Mutations of a minibinder against a RidA family protein

The binder covers a surface of helices and loops on a RidA family protein from Betaproteobacteria. One part of this surface presents methionine, threonine and tyrosine side chains beside a glutamate, and the other has a proline and aromatic rings flanked by arginines. The binder, 91 residues long, meets it with its second and third helices and the loop between them.

Target sequence: MTASQIGHPMARYAAARRAGDFLFVSGVVAVDPARQAVIQRYDELPSHAREQLRALGYDTGQMTVDLYEAPVVAQSWFVLDRIRQIAHEHGARMEDAIKLVQYFRDLRHYPFYNRVRGLFYPTQPPASTVVEVARFMPSDMAWIEVEATIHLRGD

Starting binder sequence: SEEQEERNRAALKMLEGFLWDSTRSALREHFPDLSEEEIDEIIKKEIKVILIAFKEALEDPDFPEFSEEDMREMARRYAEAVVEYVRRRRQ

In silico complex, binder last:
């Protein structure tokens, strides 16, 4: 198992565990390991993320979407990118993350998340579960958590 | 299906109506010096992305339909954000 950027929680757990041809990824929330804080703003994301989000009409600096949707959109990008990184660490691609379970504190946020997910699945969507939950273990600042199952067939 | 596509169009129209109504009312209240044309131009630009996101979500077979109450709450919160955006631009 390659090293993970997931922090050091009070309970021991792996970022991902392999069983046969499948990798089971722990639920990811948008905690930036360098800052030890939940992502809340577009300027906390790398420049290439911001370029992708601007193409969707977010992170404009001149529109209300930057005030209303930013925490959810930014966290969505970070979480999905982390899953993509985990897939790459195991020789897989984001498209091999064939099942996502997506936990929301507010299902009204789903449309904003869904647009961001399209950046990561441009052709074939994953199998999907979406549910609402009361809160997340790491922080009340987190709006979304995503766990993935990745198929490790390779080419 | 044609029936599902018609329901989706109706839901989208309902959300758009709530977005226009709530935001126009809020802008009139907080910025009485704005003309109706200025208000309409602001709203047209501001609601575009949220309507696209909602339209795309409605095409997802796993998306639970928002209730009318959910759409009204979204529109209320969005109107508050538009007011804050306009206030920031006026400083």
């Amino acid at each position: 198992m390659t090293a993970s950027q997931i922090g050091h929680p009070m309970a021991r757990y792996a970022a991902a565990r392999r069983a046969g041809d499948f990798l089971f990824v722990s639920g990811v929330v948008a905690v930036d390991p360098a800052r030890q804080a939940v992502i809340q703003r577009y300027d906390e994301l790398p420049s290439h993320a911001r370029e992708q989000l601007r193409a969707l009409g977010y992170d404009t600096g001149q529109m209300t979407v930057d005030l209303y949707e930013a925490p959810v959109v930014a966290q969505s990008w970070f979480v999905l990118d982390r899953i993509r990184q985990i897939a790459h660490e195991h020789g897989a691609r984001m498209e091999d993350a064939i099942k996502l379970v997506q936990y929301f504190r507010d299902l009204r946020h789903y449309p904003f998340y869904n647009r961001v997910r399209g950046l990561f699945y441009p052709t074939q969507p994953p199998a999907s579960t979406v549910v609402e939950v009361a809160r997340f273990m790491p922080s009340d600042m987190a709006w979304i958590e995503v766990e993935a199952t990745i198929h490790l067939r390779g080419d | 299906s044609e029936e599902q596509e018609e329901r989706n169009r109706a839901a989208l129209k309902m959300l758009e109506g709530f977005l226009w109504d709530s935001t126009r009312s809020a802008l009139r209240e907080h910025f009485p010096d704005l003309s109706e044309e200025e208000i309409d131009e602001i709203i047209k630009k501001e609601i575009k992305v949220i309507l696209i996101a909602f339209k795309e979500a409605l095409e997802d077979p796993d998306f639970p339909e928002f209730s009318e109450e959910d759409m009204r709450e979204m529109a209320r919160r969005y109107a508050e954000a538009v007011v804050e955006y306009v206030r920031r631009r006026r400083q």

All structures and effects described here come from computer prediction, and none has been measured.

The first design carries I52→Y in binder helix 2, where the isoleucine only grazes target R115. Predicted affinity falls sharply. The calculation cannot place this binder on the target with any certainty, so there are no new contacts to examine, and the slight original contact does not explain so large a loss. I52 stays.

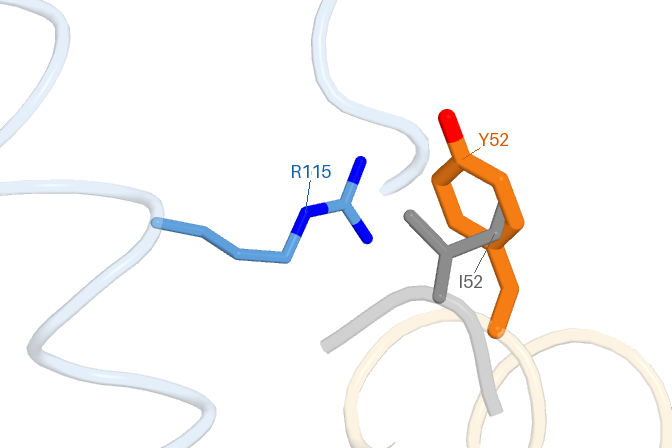
I52→Y beside target R115, with the old side chain in gray, the new one in orange and the target in blue. Only one of the repeated predictions is pictured each time, with dashes for its possible hydrogen bonds; the text counts only contacts that most of the models share.

In helix 3, binder A81 rests against target T64 and Y68. With A81→N, predicted binding is about the same as for the starting design. The asparagine keeps the contact with Y68 but not with T64, while binder F54 comes to touch target P111. The site seems to have room for a somewhat larger, polar group without profiting from it, and the mutation is not kept.

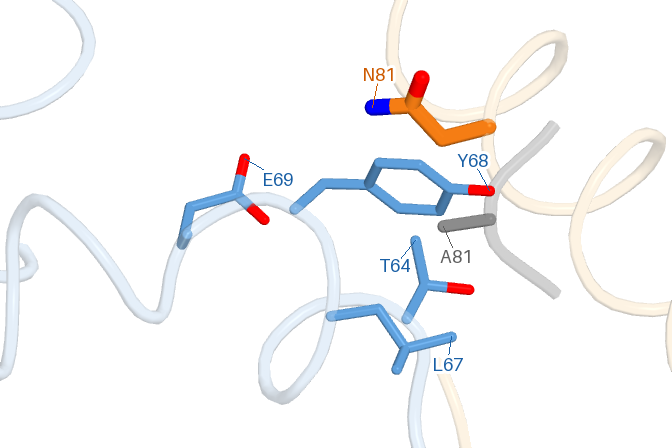
A81→N with target T64, L67, Y68 and E69.

A53→W puts a tryptophan in helix 2, where the binder's alanine lies against target P111 and R115. The calculation strongly disfavors this design. No reliable bound arrangement emerges. A likely reason is that the helix approaches the target closely here, leaving space for a methyl group but not for an indole ring. The starting sequence remains the best design so far.

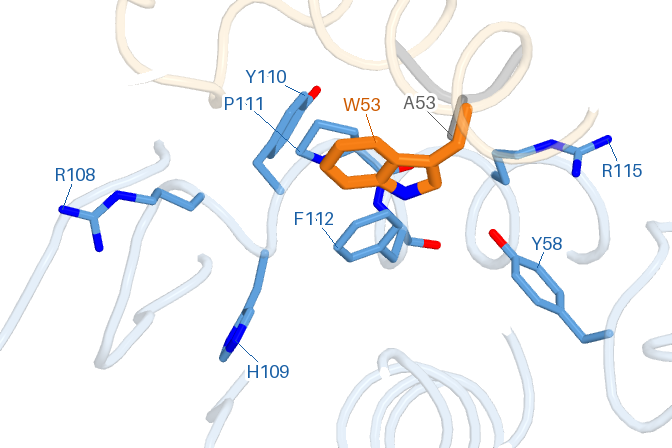
A53→W laid onto the starting design's pose, among target residues including Y58, P111, F112 and R115.

Next is Y85→L in helix 3. The binder's tyrosine hydrogen bonds to the backbone of target Q62 and touches Q62, M63, T64 and L67. The leucine variant is a far better predicted binder. L85 itself touches only target M63, but binder F54 now meets target P111 and F112, and binder Y78 hydrogen bonds to target E69. Salt bridges from binder D60 to target R117 and from binder R77 to target D106 are lost. The smaller side chain may let the helices settle more favorably across the site. Y85→L is carried forward.

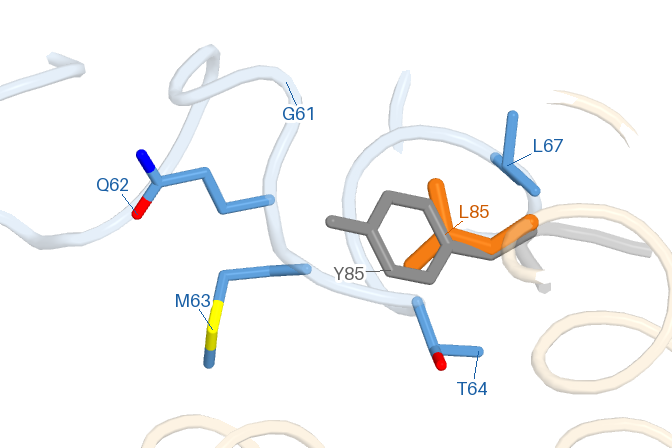
Y85→L with target G61, Q62, M63, T64 and L67.

On this background, Y78→K replaces the helix 3 tyrosine that lies against target T64 and Y68 and hydrogen bonds to E69. Predicted affinity rises. The lysine forms a salt bridge with target E69 and a hydrogen bond with T64, so a flexible, positive side chain probably suits this acidic, polar spot better than a ring does. Elsewhere, binder D70 and E73 engage target R108 and binder F66 meets target P111, while binder F54 loses its contacts and A53 parts from target F112. The best design so far now holds L85 and K78.

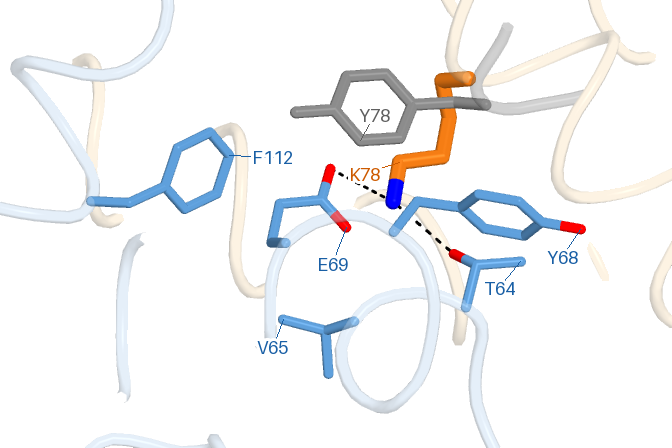
Y78→K with target T64, V65, Y68, E69 and F112.

Binder E56, in helix 2, lies along target R115 and forms a salt bridge with it. The mutation E56→Y is expected to reduce affinity greatly. The tyrosine still touches R115 but cannot pair with its charge. The binder also shifts on the target, and its E46 loses contact with target M63 along with its hydrogen bonds to the side chain and backbone of T64. This suggests that the salt bridge helps position the whole helix, and E56 is retained.

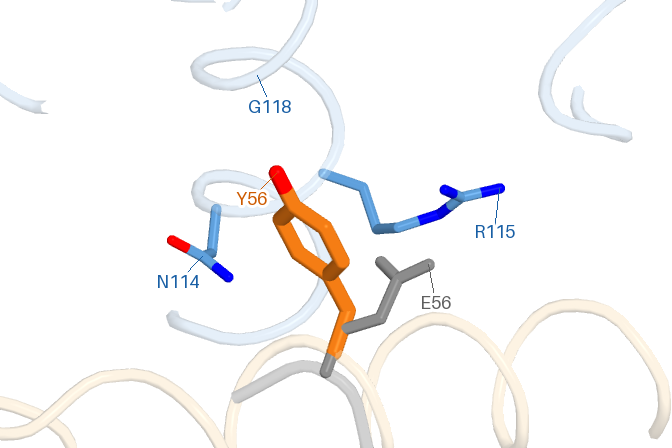
E56→Y with target N114, R115 and G118.

F63→G removes a ring from the binder's loop that sits against target Y110 and P111. The resulting design is expected to be a stronger binder. The glycine makes only glancing contact with Y110, and binder F66 leaves target L107 and R108, while binder K45 reaches target M63. These contacts do not readily explain the gain, though glycine may let the loop take a less strained shape. G63 joins K78 and L85 in the best design so far.

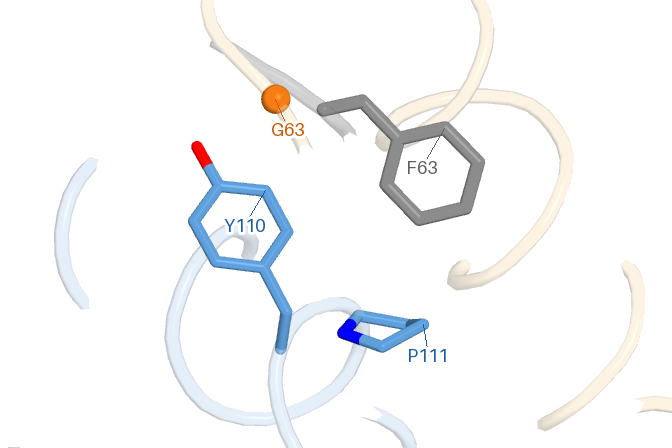
F63→G with target Y110 and P111.

The next design has A53→M, at the helix 2 alanine that still faces target P111 and R115. It is a poorer predicted binder than the best design so far. The methionine reaches target Y58, F112 and R115, but binder V49 gives up target G57, Y58 and V65 and touches M63 instead. The longer side chain appears to displace its neighbor. Together with the tryptophan result, this points to limited space at position 53, which stays alanine.

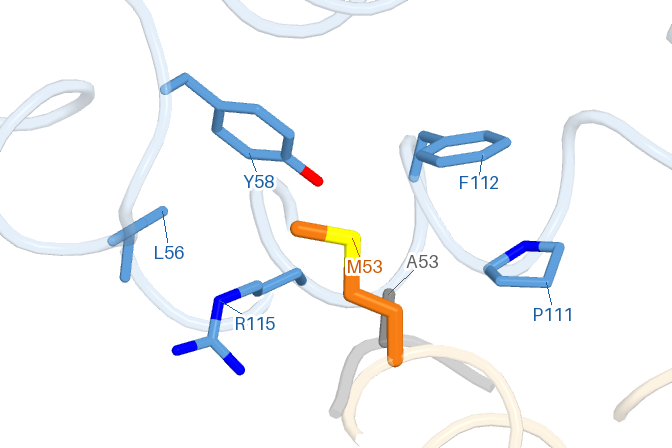
A53→M with target L56, Y58, P111, F112 and R115.

D70→E lengthens a helix 3 side chain that touches target R108 and forms a salt bridge with it. The calculation disfavors the change. Although the charge is the same, the glutamate hardly meets R108, and renewed contacts of binder F66 with target L107 and R108 do not compensate. The extra methylene probably carries the carboxylate out of position for pairing. D70 is kept.

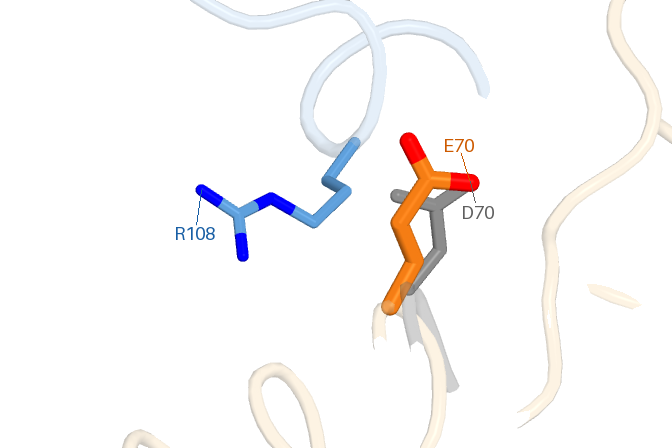
D70→E beside target R108.

In the best design so far, binder K78 hydrogen bonds to target T64, lies against Y68 and pairs with E69. With K78→V, predicted affinity drops steeply. The valine only brushes T64 and Y68, and binder L85 also loses touch with target T64. A short, nonpolar side chain cannot supply the polar link to E69 that tyrosine and lysine each made, which likely accounts for the loss. The lysine stays.

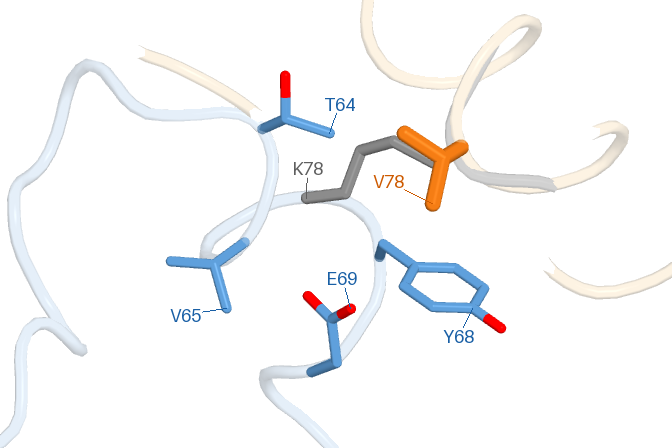
K78→V with target T64, V65, Y68 and E69.

E84→R reverses the charge of a helix 3 residue that leans on target L67. Predicted affinity is essentially unchanged. The arginine finds no lasting partner on the target, and binder K45 leaves target M63. Neither the charge at position 84 nor its contact with L67 seems to matter much, and the mutation is not carried forward.

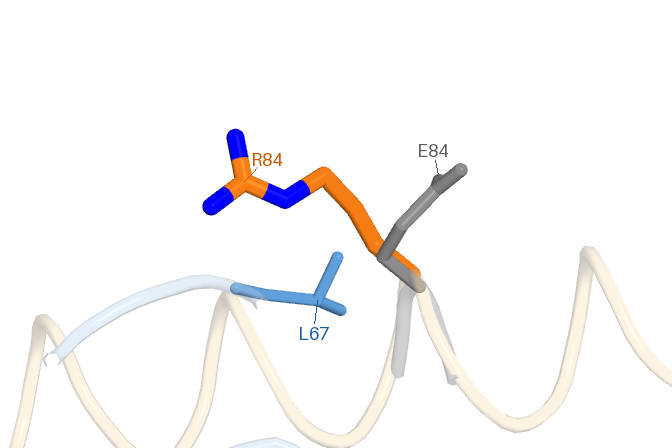
E84→R beside target L67.

I52→Y is now made in the binder that carries G63, K78 and L85, where the isoleucine again makes only marginal contact with target R115. The calculation neither favors nor disfavors it. The tyrosine is just as marginal against R115, while binder D62 meets target S128 and binder K45 loses target M63. The same mutation was very costly in the starting design, so its effect depends on the rest of the sequence, perhaps because the interface is now more secure. The best design so far keeps I52.

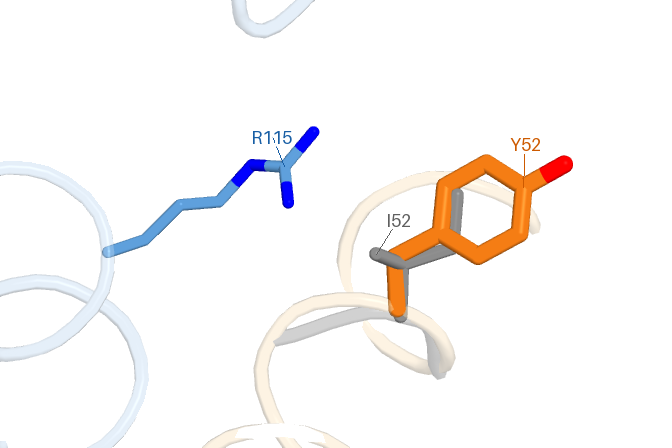
I52→Y in the later background, beside target R115.

A81→T places a branched, polar side chain where the binder's alanine now touches only target T64. This design is expected to bind about as well as the best design so far. The threonine touches both T64 and Y68, with no evident benefit from the added contact. As with asparagine, a modest increase in size seems to be tolerated here. A81 remains.

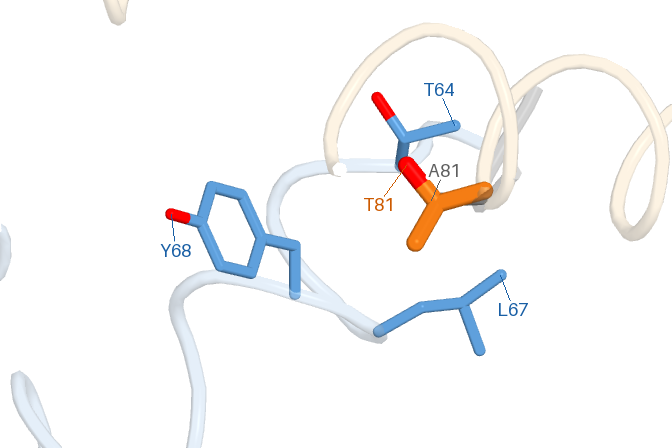
A81→T with target T64, L67 and Y68.

Binder V49, in helix 2, nestles against target G57, Y58 and V65. The V49→F design is expected to be a weaker binder. The ring keeps those partners and adds target F112 and R115, but helix 3 loses ground: binder R77 leaves target Y68, binder K78 loses its salt bridge to target E69, and binder L85 leaves target M63. The bulkier residue may prop the binder away from the target, at a greater cost than its own contacts repay. V49 is retained.

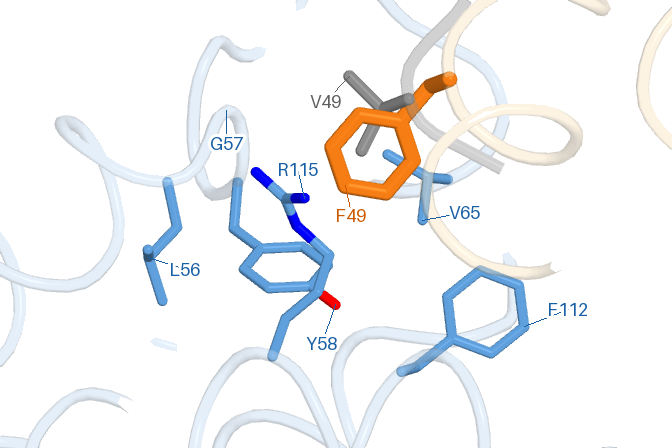
V49→F with target L56, G57, Y58, V65, F112 and R115.

E73→D shortens a helix 3 side chain that rests on target R108. Predicted affinity falls. The aspartate forms a salt bridge with R108, but binder D70 loses its own bridge to that arginine. The two acids may compete for one partner, and as with D70→E, the pairing through D70 looks the more useful. The mutation is dropped.

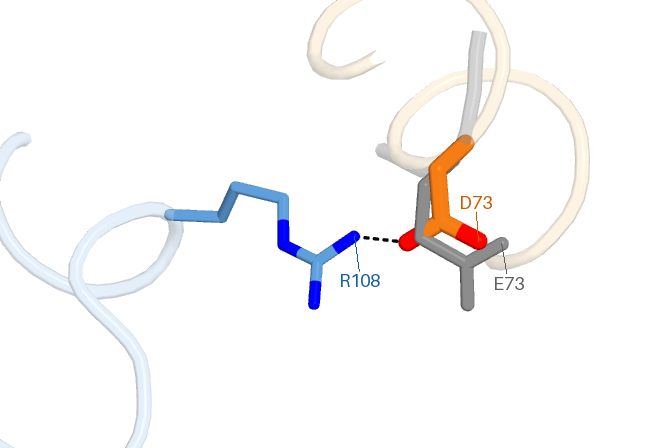
E73→D beside target R108.

R77→F replaces a helix 3 arginine that lies on target Y68 and pairs with D106, while sitting close to the like charge of target R108. The mutation is expected to reduce affinity. Phenylalanine keeps the Y68 contact but has no charge to offer D106. The bridge from binder D70 to target R108 also goes, as do contacts of binder K45 with target M63 and binder V49 with target V65. The lost ion pairs probably outweigh any relief from repulsion, and R77 stays.

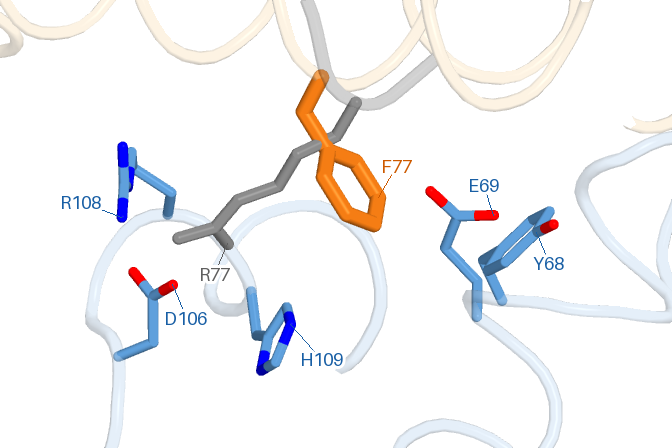
R77→F with target Y68, E69, D106, R108 and H109.

In the binder's loop, D60 hydrogen bonds to target Y110 and forms a salt bridge with R117. D60→I leaves predicted binding about where it was. The isoleucine gives up both interactions and touches target N114, while binder I50 gains a contact with target Y68. The polar pairs may be worth little if exposed to water, or the new packing may offset their loss. The mutation is not adopted.

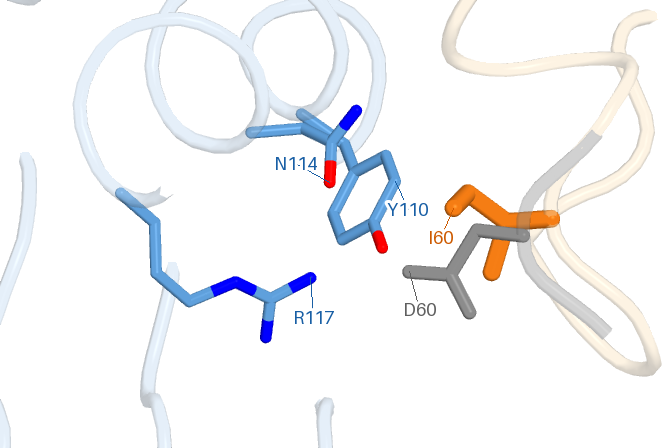
D60→I with target Y110, N114 and R117.

The best design overall combines F63→G, Y78→K and Y85→L. It is a far better predicted binder than the starting design, and its interface is modelled with confidence.

Final binder sequence: SEEQEERNRAALKMLEGFLWDSTRSALREHFPDLSEEEIDEIIKKEIKVILIAFKEALEDPDGPEFSEEDMREMARRKAEAVVELVRRRRQ

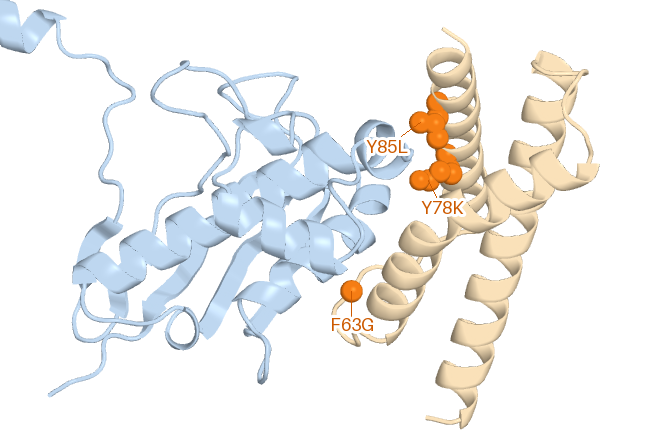
The final complex, with the target in pale blue, the binder in pale orange and the side chains that differ from the start as orange spheres.

Against this target, the predictions favor a binder with well-placed charges around compact nonpolar residues. The binder positions that appear to carry the interface are a glutamate at 56 for target R115, an aspartate at 70 for target R108, an arginine at 77 for target D106, and a lysine at 78 for target E69 and T64. Glutamate is preferred to aspartate at binder position 73. Binder E46 also hydrogen bonds to target T64, although no mutation tests it directly.

Among the uncharged binder positions, the calculation prefers valine at 49, alanine at 53, leucine at 85 and glycine at loop position 63 over the larger residues tried. Positions 60, 81 and 84 tolerate the substitutions made, while tyrosine at 52 is tolerated only in the later background. The predictions argue against adding bulk at 49 or 53, removing the charge at 56, 77 or 78, and changing the length of the acids around target R108. They also show that a side chain can touch more of the target and still leave the binder as a whole with a poorer modelled fit.